The target is a DUF1436 family protein from Acetobacteraceae.

Target sequence: MAAIRSKRCSIRRTDKWISIESEEVWYGTYFSRKGHVIHAPRDVTPEWIGLNVRLALQTSESFTPIDGSSVDREARIAMEDASNERRLAFWDDITVSYGYKSRDLAWKKFDLVFASWWFDLTNEIMLKSTKSSRGGGHSAWPRNRNEGRVFSVPIDASDRDIGEVVLKAFAKCEGPGKSTEPLFP

Starting minibinder: SLRDKLRSFLESVLASGESLSQKLDEVEDAQIKVMSEYISNGASPEELKEVSSIFEEMFEIVLERN

The two are predicted to dock like this:
């Protein structure tokens, strides 16, 4: 049983910009070392969003080894270091492109939507709205509280249809000061 | 035990009316959380291999029953 792994991307949005970032799955989700990563000013069309989400999912690479060989600590660290190098370069590019004074300010606040596609098993892109915390982390709602915060759209839908569903998912994202629900039970 | 907790979790996933994609996402998200905890706590390669094999069984069961 090789490669029962999803293809994933993260979609971020602020008042200035939107990004679509392919991810890798290796017992965790990591910024893609080679997949599609793009950003633009916030006022993009749904078509732009849908095109780039599909590209990011299609170029997502996923390989958690089934024989335990890549749970070896050294191999994991090497992959993590390469991923992080590209991730830091991405945030430096955001910092310069959108006029932030530092990288810390650039990644301080954004809405985040998670996307997944089980490419050899289903036709659906799953999109999950997230809630941010004061520490800057983001999480989707647990299954018993996720009504109206999980969306799907076929991978082969039009660019516009995919983009419209992403926008619906963003509309359900919450920041730390807006939630009326407990962050933790 | 971990195996008991994961069996209970898997049964709840299998009983849900969620799509195959959602069920697969939930098992993968659990794998990420558990493996990350074990790695951060310094688990041995043998422990990581055992936990990983439990999750691979869980994926197979989800596929089998859908």

Every structure and outcome here is a computed prediction, and none was measured in an assay.

We began with Glu60Asn, in the binder's third helix, where the glutamate only grazed the target's Met1. Predicted binding was essentially unchanged. The asparagine rested against Met1, apparently to little effect, and the starting design remained the parent sequence.

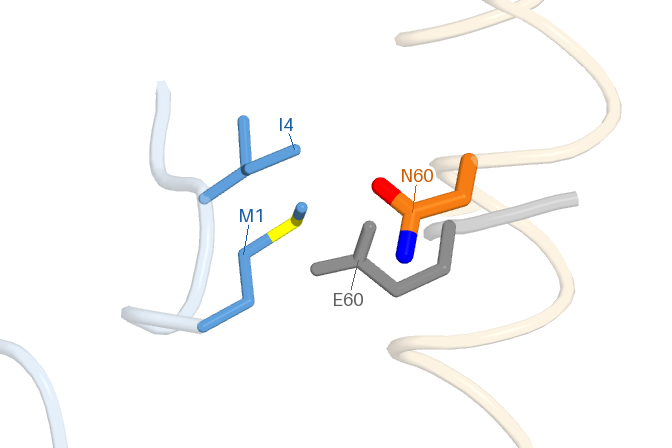
Glu60Asn near the target's Met1 and Ile4, with the old side chain gray, the new one orange and target residues blue. Each close-up shows one of several predicted models, with close polar atoms joined by dashes; the discussion ignores those that don't recur across predictions.

Trial 2 combined Asp25Trp + Glu26Ser + Gln31Asp + Lys49Thr. In the second helix, Asp25 had formed salt bridges with the target's Arg8 and Lys128 and hydrogen bonds with Ser116 and Trp118, while Glu26 paired with Arg143. Gln31 and Lys49 had hardly touched the target. The result was a large predicted loss, and the binder could no longer be placed reliably. Removing two well-connected acids is a plausible cause, though we cannot single out one mutation.

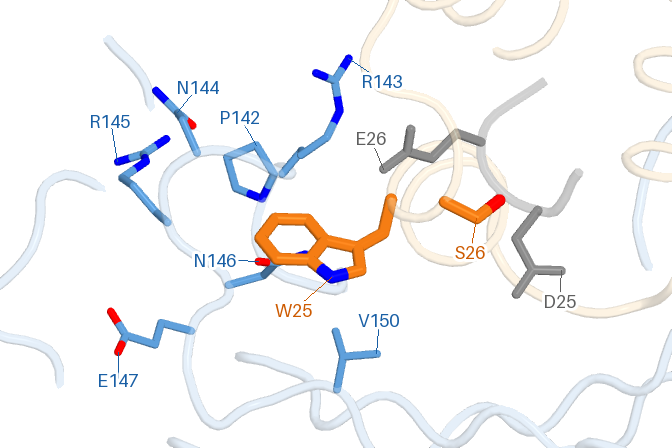
Asp25Trp + Glu26Ser, laid onto the earlier design's pose, near target residues Pro142 to Glu147 and Val150.

Trial 3 made just Asp25Asn, at the aspartate that paired with the target's Arg8 and Lys128. This brought a predicted loss. Asparagine kept the hydrogen bonds to Ser116 and Trp118 and leaned on Met126, but both salt bridges disappeared. Since the two side chains are so alike in shape, the negative charge was probably what mattered.

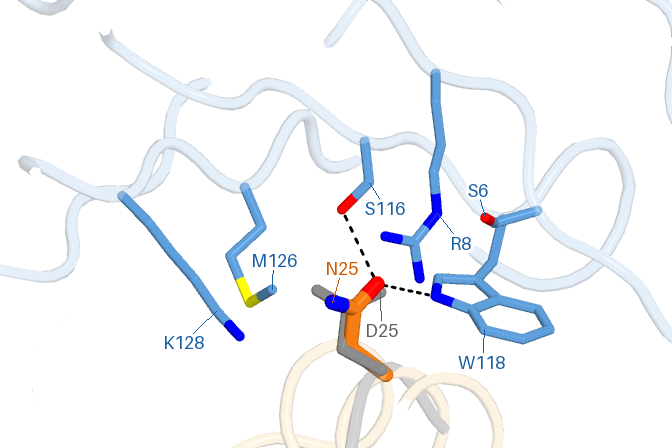
Asp25Asn among the target's Arg8, Ser116, Trp118, Met126 and Lys128.

Next came Glu56Arg, reversing a third-helix charge that had paired with the target's Arg5. The prediction hardly moved. Arginine lay against Met1 and Ile66 and hydrogen-bonded to the Ile66 backbone, perhaps making up for the missing salt bridge. The parent sequence stayed as it was.

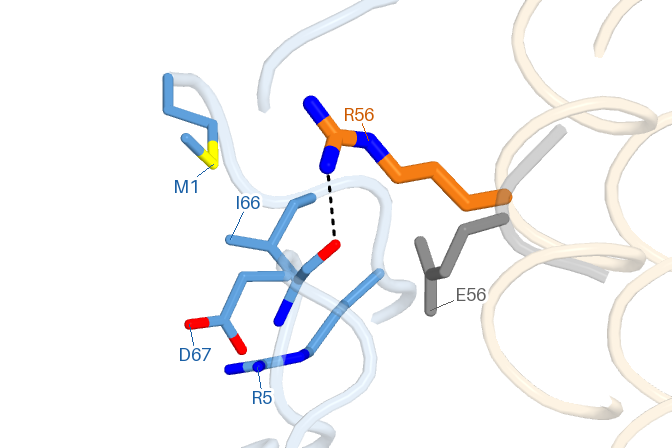
Glu56Arg with the target's Met1, Arg5, Ile66 and Asp67.

In trial 5, Glu60Ser shortened the side chain that brushed the target's Met1. There was neither a predicted gain nor a loss. Serine made no lasting contact, which suggests that the glutamate had contributed little.

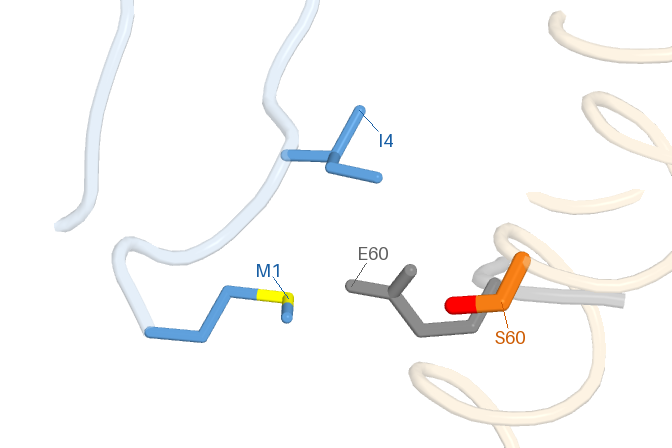
Glu60Ser beside the target's Met1 and Ile4.

Trial 6 was Lys49His, also in the third helix, where lysine just reached the target's loop residue Asp67. Predicted binding stayed level. Histidine had no persistent partner, but there had probably been little to lose.

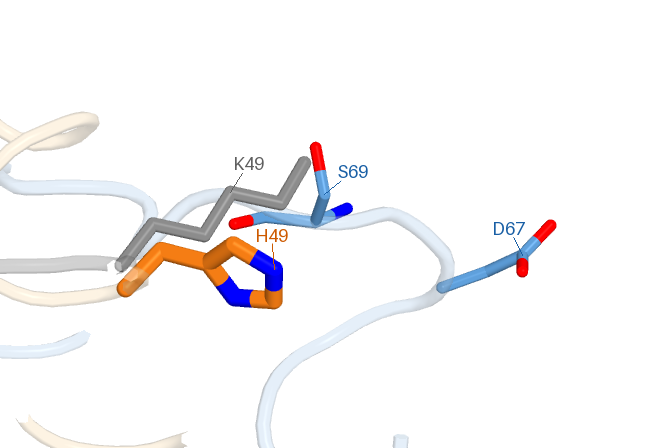
Lys49His near the target's Asp67 and Ser69.

Trial 7 moved to the first helix with Val13Trp, replacing a valine in faint contact with the target's Arg143. A predicted loss followed. Tryptophan did lie against Arg143, but the binder's Glu18 stopped packing on that arginine and Glu26 lost its salt bridge to it. The bulky ring seems to have disturbed more useful partners.

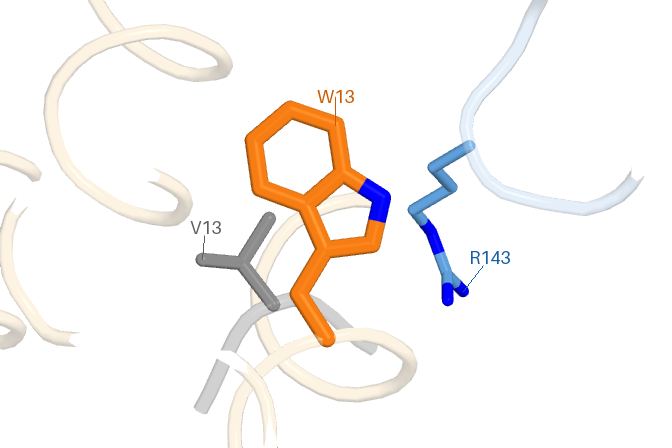
Val13Trp next to the target's Arg143.

With Glu60Arg, trial 8 flipped the charge of the residue skimming the target's Met1. It made no real difference to the prediction. Arginine found no stable contact, so this position appeared indifferent to charge, and we still had our original parent sequence.

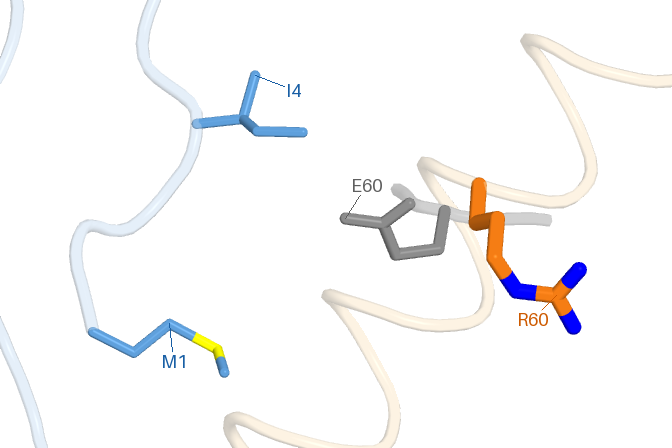
Glu60Arg near the target's Met1 and Ile4.

Trial 9 was Leu63Val, near the end of the third helix, where leucine packed against the target's Ile4 and Leu121. This produced a predicted gain and became the parent sequence. Valine only brushed those residues, and the binder's Leu20 came away from Thr122, so the contacts do not explain the gain. A smaller side chain may simply have let the helix settle more comfortably.

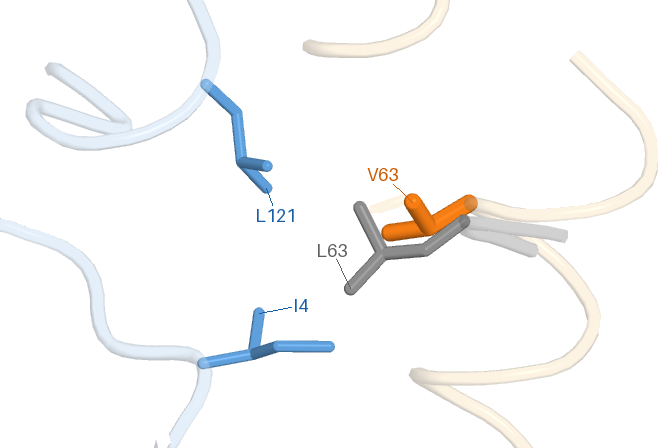
Leu63Val with the target's Ile4 and Leu121.

On that background we tried Ser52Ala, at a third-helix serine that by then only grazed the target's Ile66. The two designs came out about even in the prediction. Alanine held no steady contact, so the hydroxyl seemed dispensable in this parent sequence, which we kept.

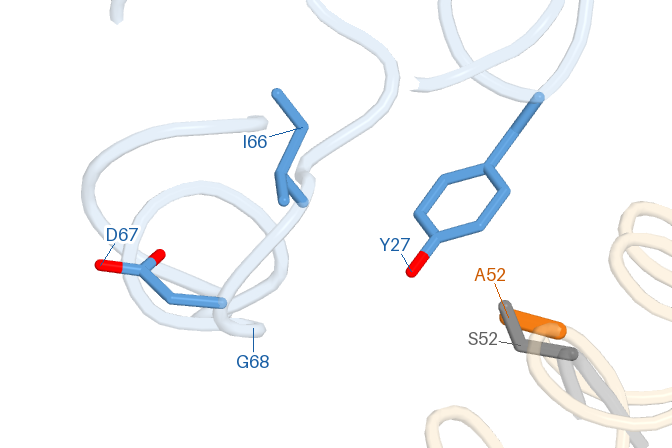
Ser52Ala near the target's Tyr27, Ile66, Asp67 and Gly68.

Trial 11 combined Ser21Asp + Asp29Val + Glu56Asp + Glu64Lys. Ser21 had hydrogen-bonded to the target's Thr122 and packed on Met126, Asp29 had paired with Arg8, and neither glutamate had a regular partner. Together they gave a predicted loss. Asp21 kept the bond to Thr122, but Val29 gave up the salt bridge, while Asp56 and Lys64 made little or no contact. The binder's Asp25 also lost its hydrogen bonds to Ser116 and Trp118. Disruption of this polar network may explain the loss, though no single mutation can be blamed.

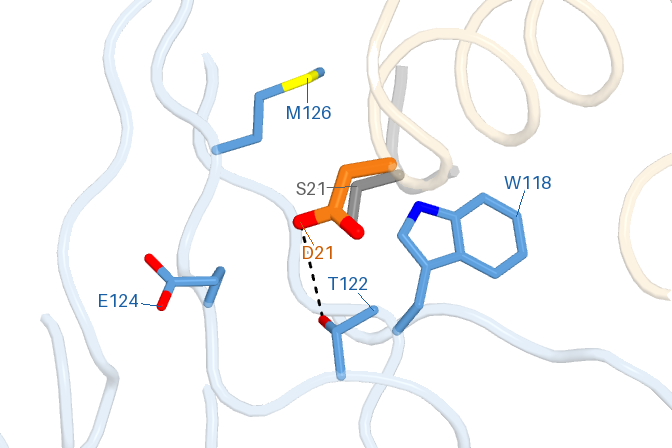
Ser21Asp among the target's Trp118, Thr122, Glu124 and Met126.

Trial 12 was Ile32Trp, in the second helix, where isoleucine rested on the target's Gly28. Here we saw a predicted gain. Tryptophan spread across Arg8, Val25, Tyr27, Gly28 and Thr29, and the binder's Ser52 now hydrogen-bonded to the Gly68 backbone, although Asp29 lost its salt bridge to Arg8. Glycine leaves room for a neighbor, and a flat ring probably covered this patch better than isoleucine could. This variant became the parent sequence.

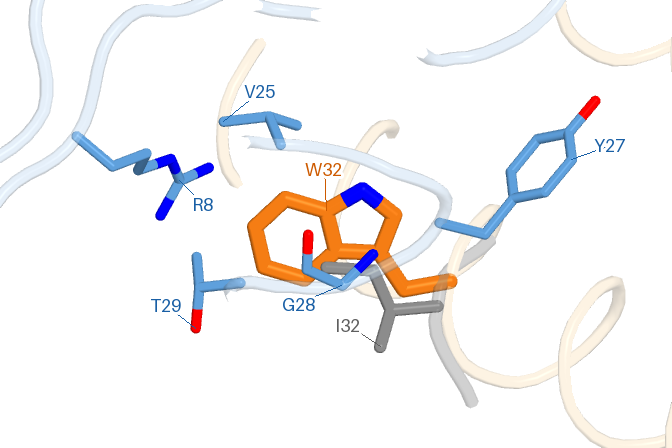
Ile32Trp against the target's Arg8, Val25, Tyr27, Gly28 and Thr29.

Then came Lys49Gln, at the lysine lightly touching the target's Asp67 and Gly68. Predicted binding held steady, as did the parent sequence. Glutamine touched the same residues just as lightly, again suggesting that the positive charge did little.

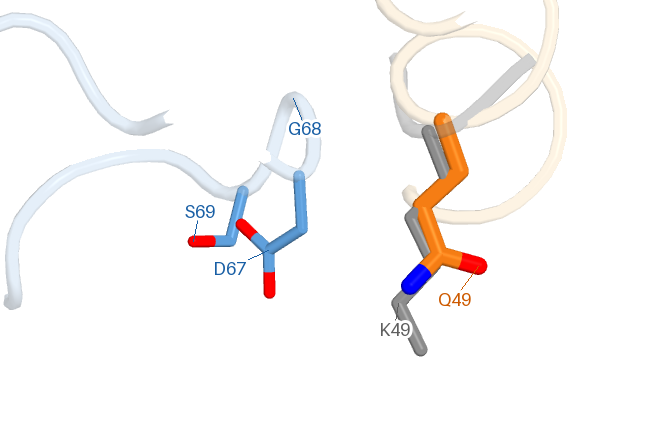
Lys49Gln beside the target's Asp67, Gly68 and Ser69.

Trial 14 combined Trp32Phe + Lys49Gln + Glu56Arg + Glu60His. Trp32 had covered the patch around the target's Gly28, while Lys49, Glu56 and Glu60 had only grazed the target, near Gly68, Ile66 and Ile4 respectively. The set delivered a predicted gain, and all four were carried into the parent sequence.

Phenylalanine covered the same patch as tryptophan. Gln49 packed on Gly68, Arg56 lay against Asp67 and hydrogen-bonded to the Ile66 backbone, and His60 packed on Ile4, as did Val63. The binder's Asp29 regained its salt bridge to Arg8, and Ser21 added a hydrogen bond to Glu124. The third helix may have seated more closely, but the credit belongs to the group: Lys49Gln and Glu56Arg had each been neutral on earlier parents, and the other two were never tried alone.

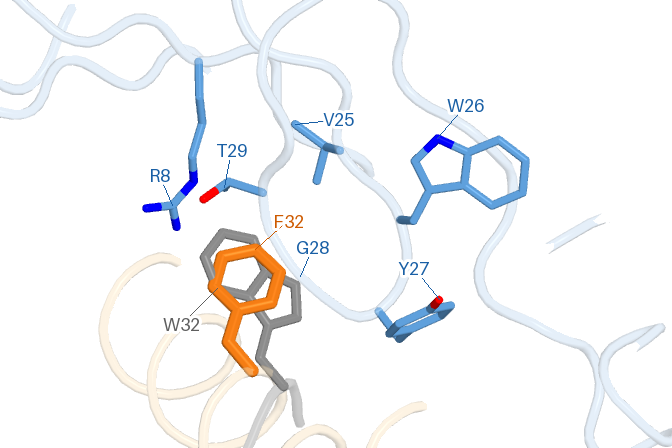
Trp32Phe with the target's Arg8 and residues Val25 to Thr29.

Trial 15 was Glu26Trp, at the glutamate that packed on the target's Arg143 and formed a salt bridge with it. The outcome was a predicted loss. Tryptophan lay against Pro142 and Arg143, but the salt bridge was gone, and the binder's Glu18 no longer packed on the arginine. As with Val13Trp, an aromatic contact seemed a poor exchange for charge pairing.

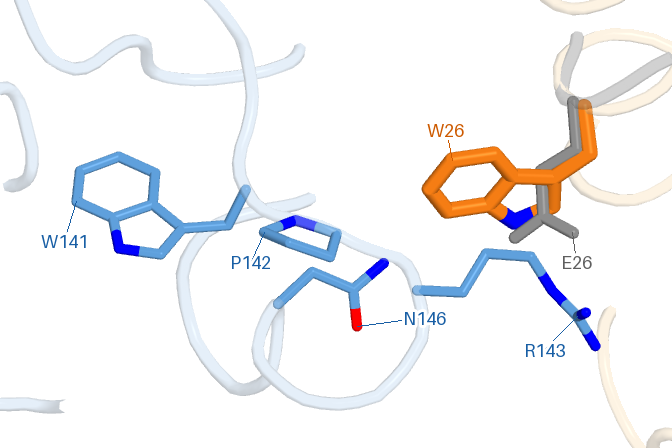
Glu26Trp near the target's Trp141, Pro142, Arg143 and Asn146.

In trial 16, Ser21Leu replaced the serine that hydrogen-bonded to the target's Thr122 and Glu124 and rested on Met126. It led to a predicted loss. Leucine packed on Trp118, Thr122 and Met126 but could make neither hydrogen bond, and farther away the binder's Arg56 lost its bond to Ile66. This spot probably suits a small hydroxyl-bearing side chain better than a greasy one.

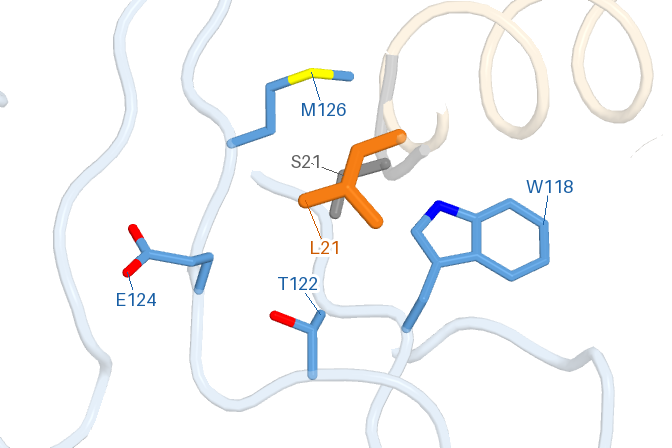
Ser21Leu among the target's Trp118, Thr122, Glu124 and Met126.

The best design overall was therefore the one from trial 14, carrying Ile32Phe + Lys49Gln + Glu56Arg + Glu60His + Leu63Val. It showed a large predicted gain over the start, with a confidently modelled interface.

Final sequence: SLRDKLRSFLESVLASGESLSQKLDEVEDAQFKVMSEYISNGASPEELQEVSSIFREMFHIVVERN

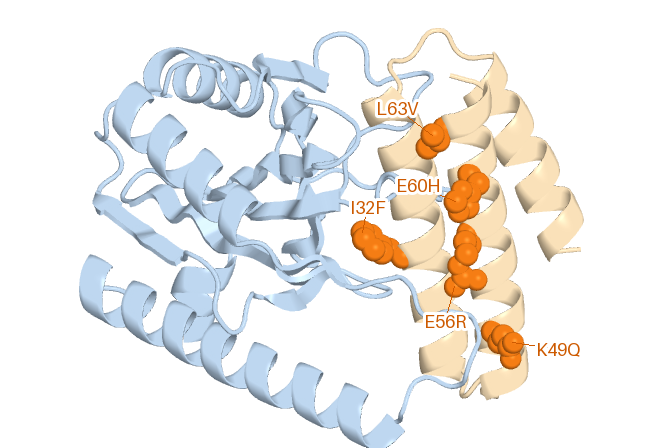
The final complex, with the target pale blue, the binder pale orange and side chains that differ from the start as orange spheres.

So what does this target want? The predictions favor an acidic face on the binder's second helix. Asp25 needs its charge to pair with the target's Arg8 and Lys128, with Glu28 and Asp29 also meeting Arg8, while Glu26 and the loop residue Glu18 hold Arg143. They favor a small hydrogen-bonding serine at binder position 21 and an aromatic ring at 32, over the target's Gly28. The binder's Leu24 and Phe59 packed on Trp118 in both the starting and final models, though neither was varied.

In the third helix, the predictions favor valine over leucine at 63. Positions 49, 52, 56 and 60 tolerated the single mutations tried, and Gln49, Arg56 and His60 were favored only together with Phe32. The changes to avoid, by these predictions, are neutralizing Asp25, crowding the target's Arg143 with tryptophan at 13 or 26, and trading the hydrogen bonds of Ser21 for hydrophobic bulk.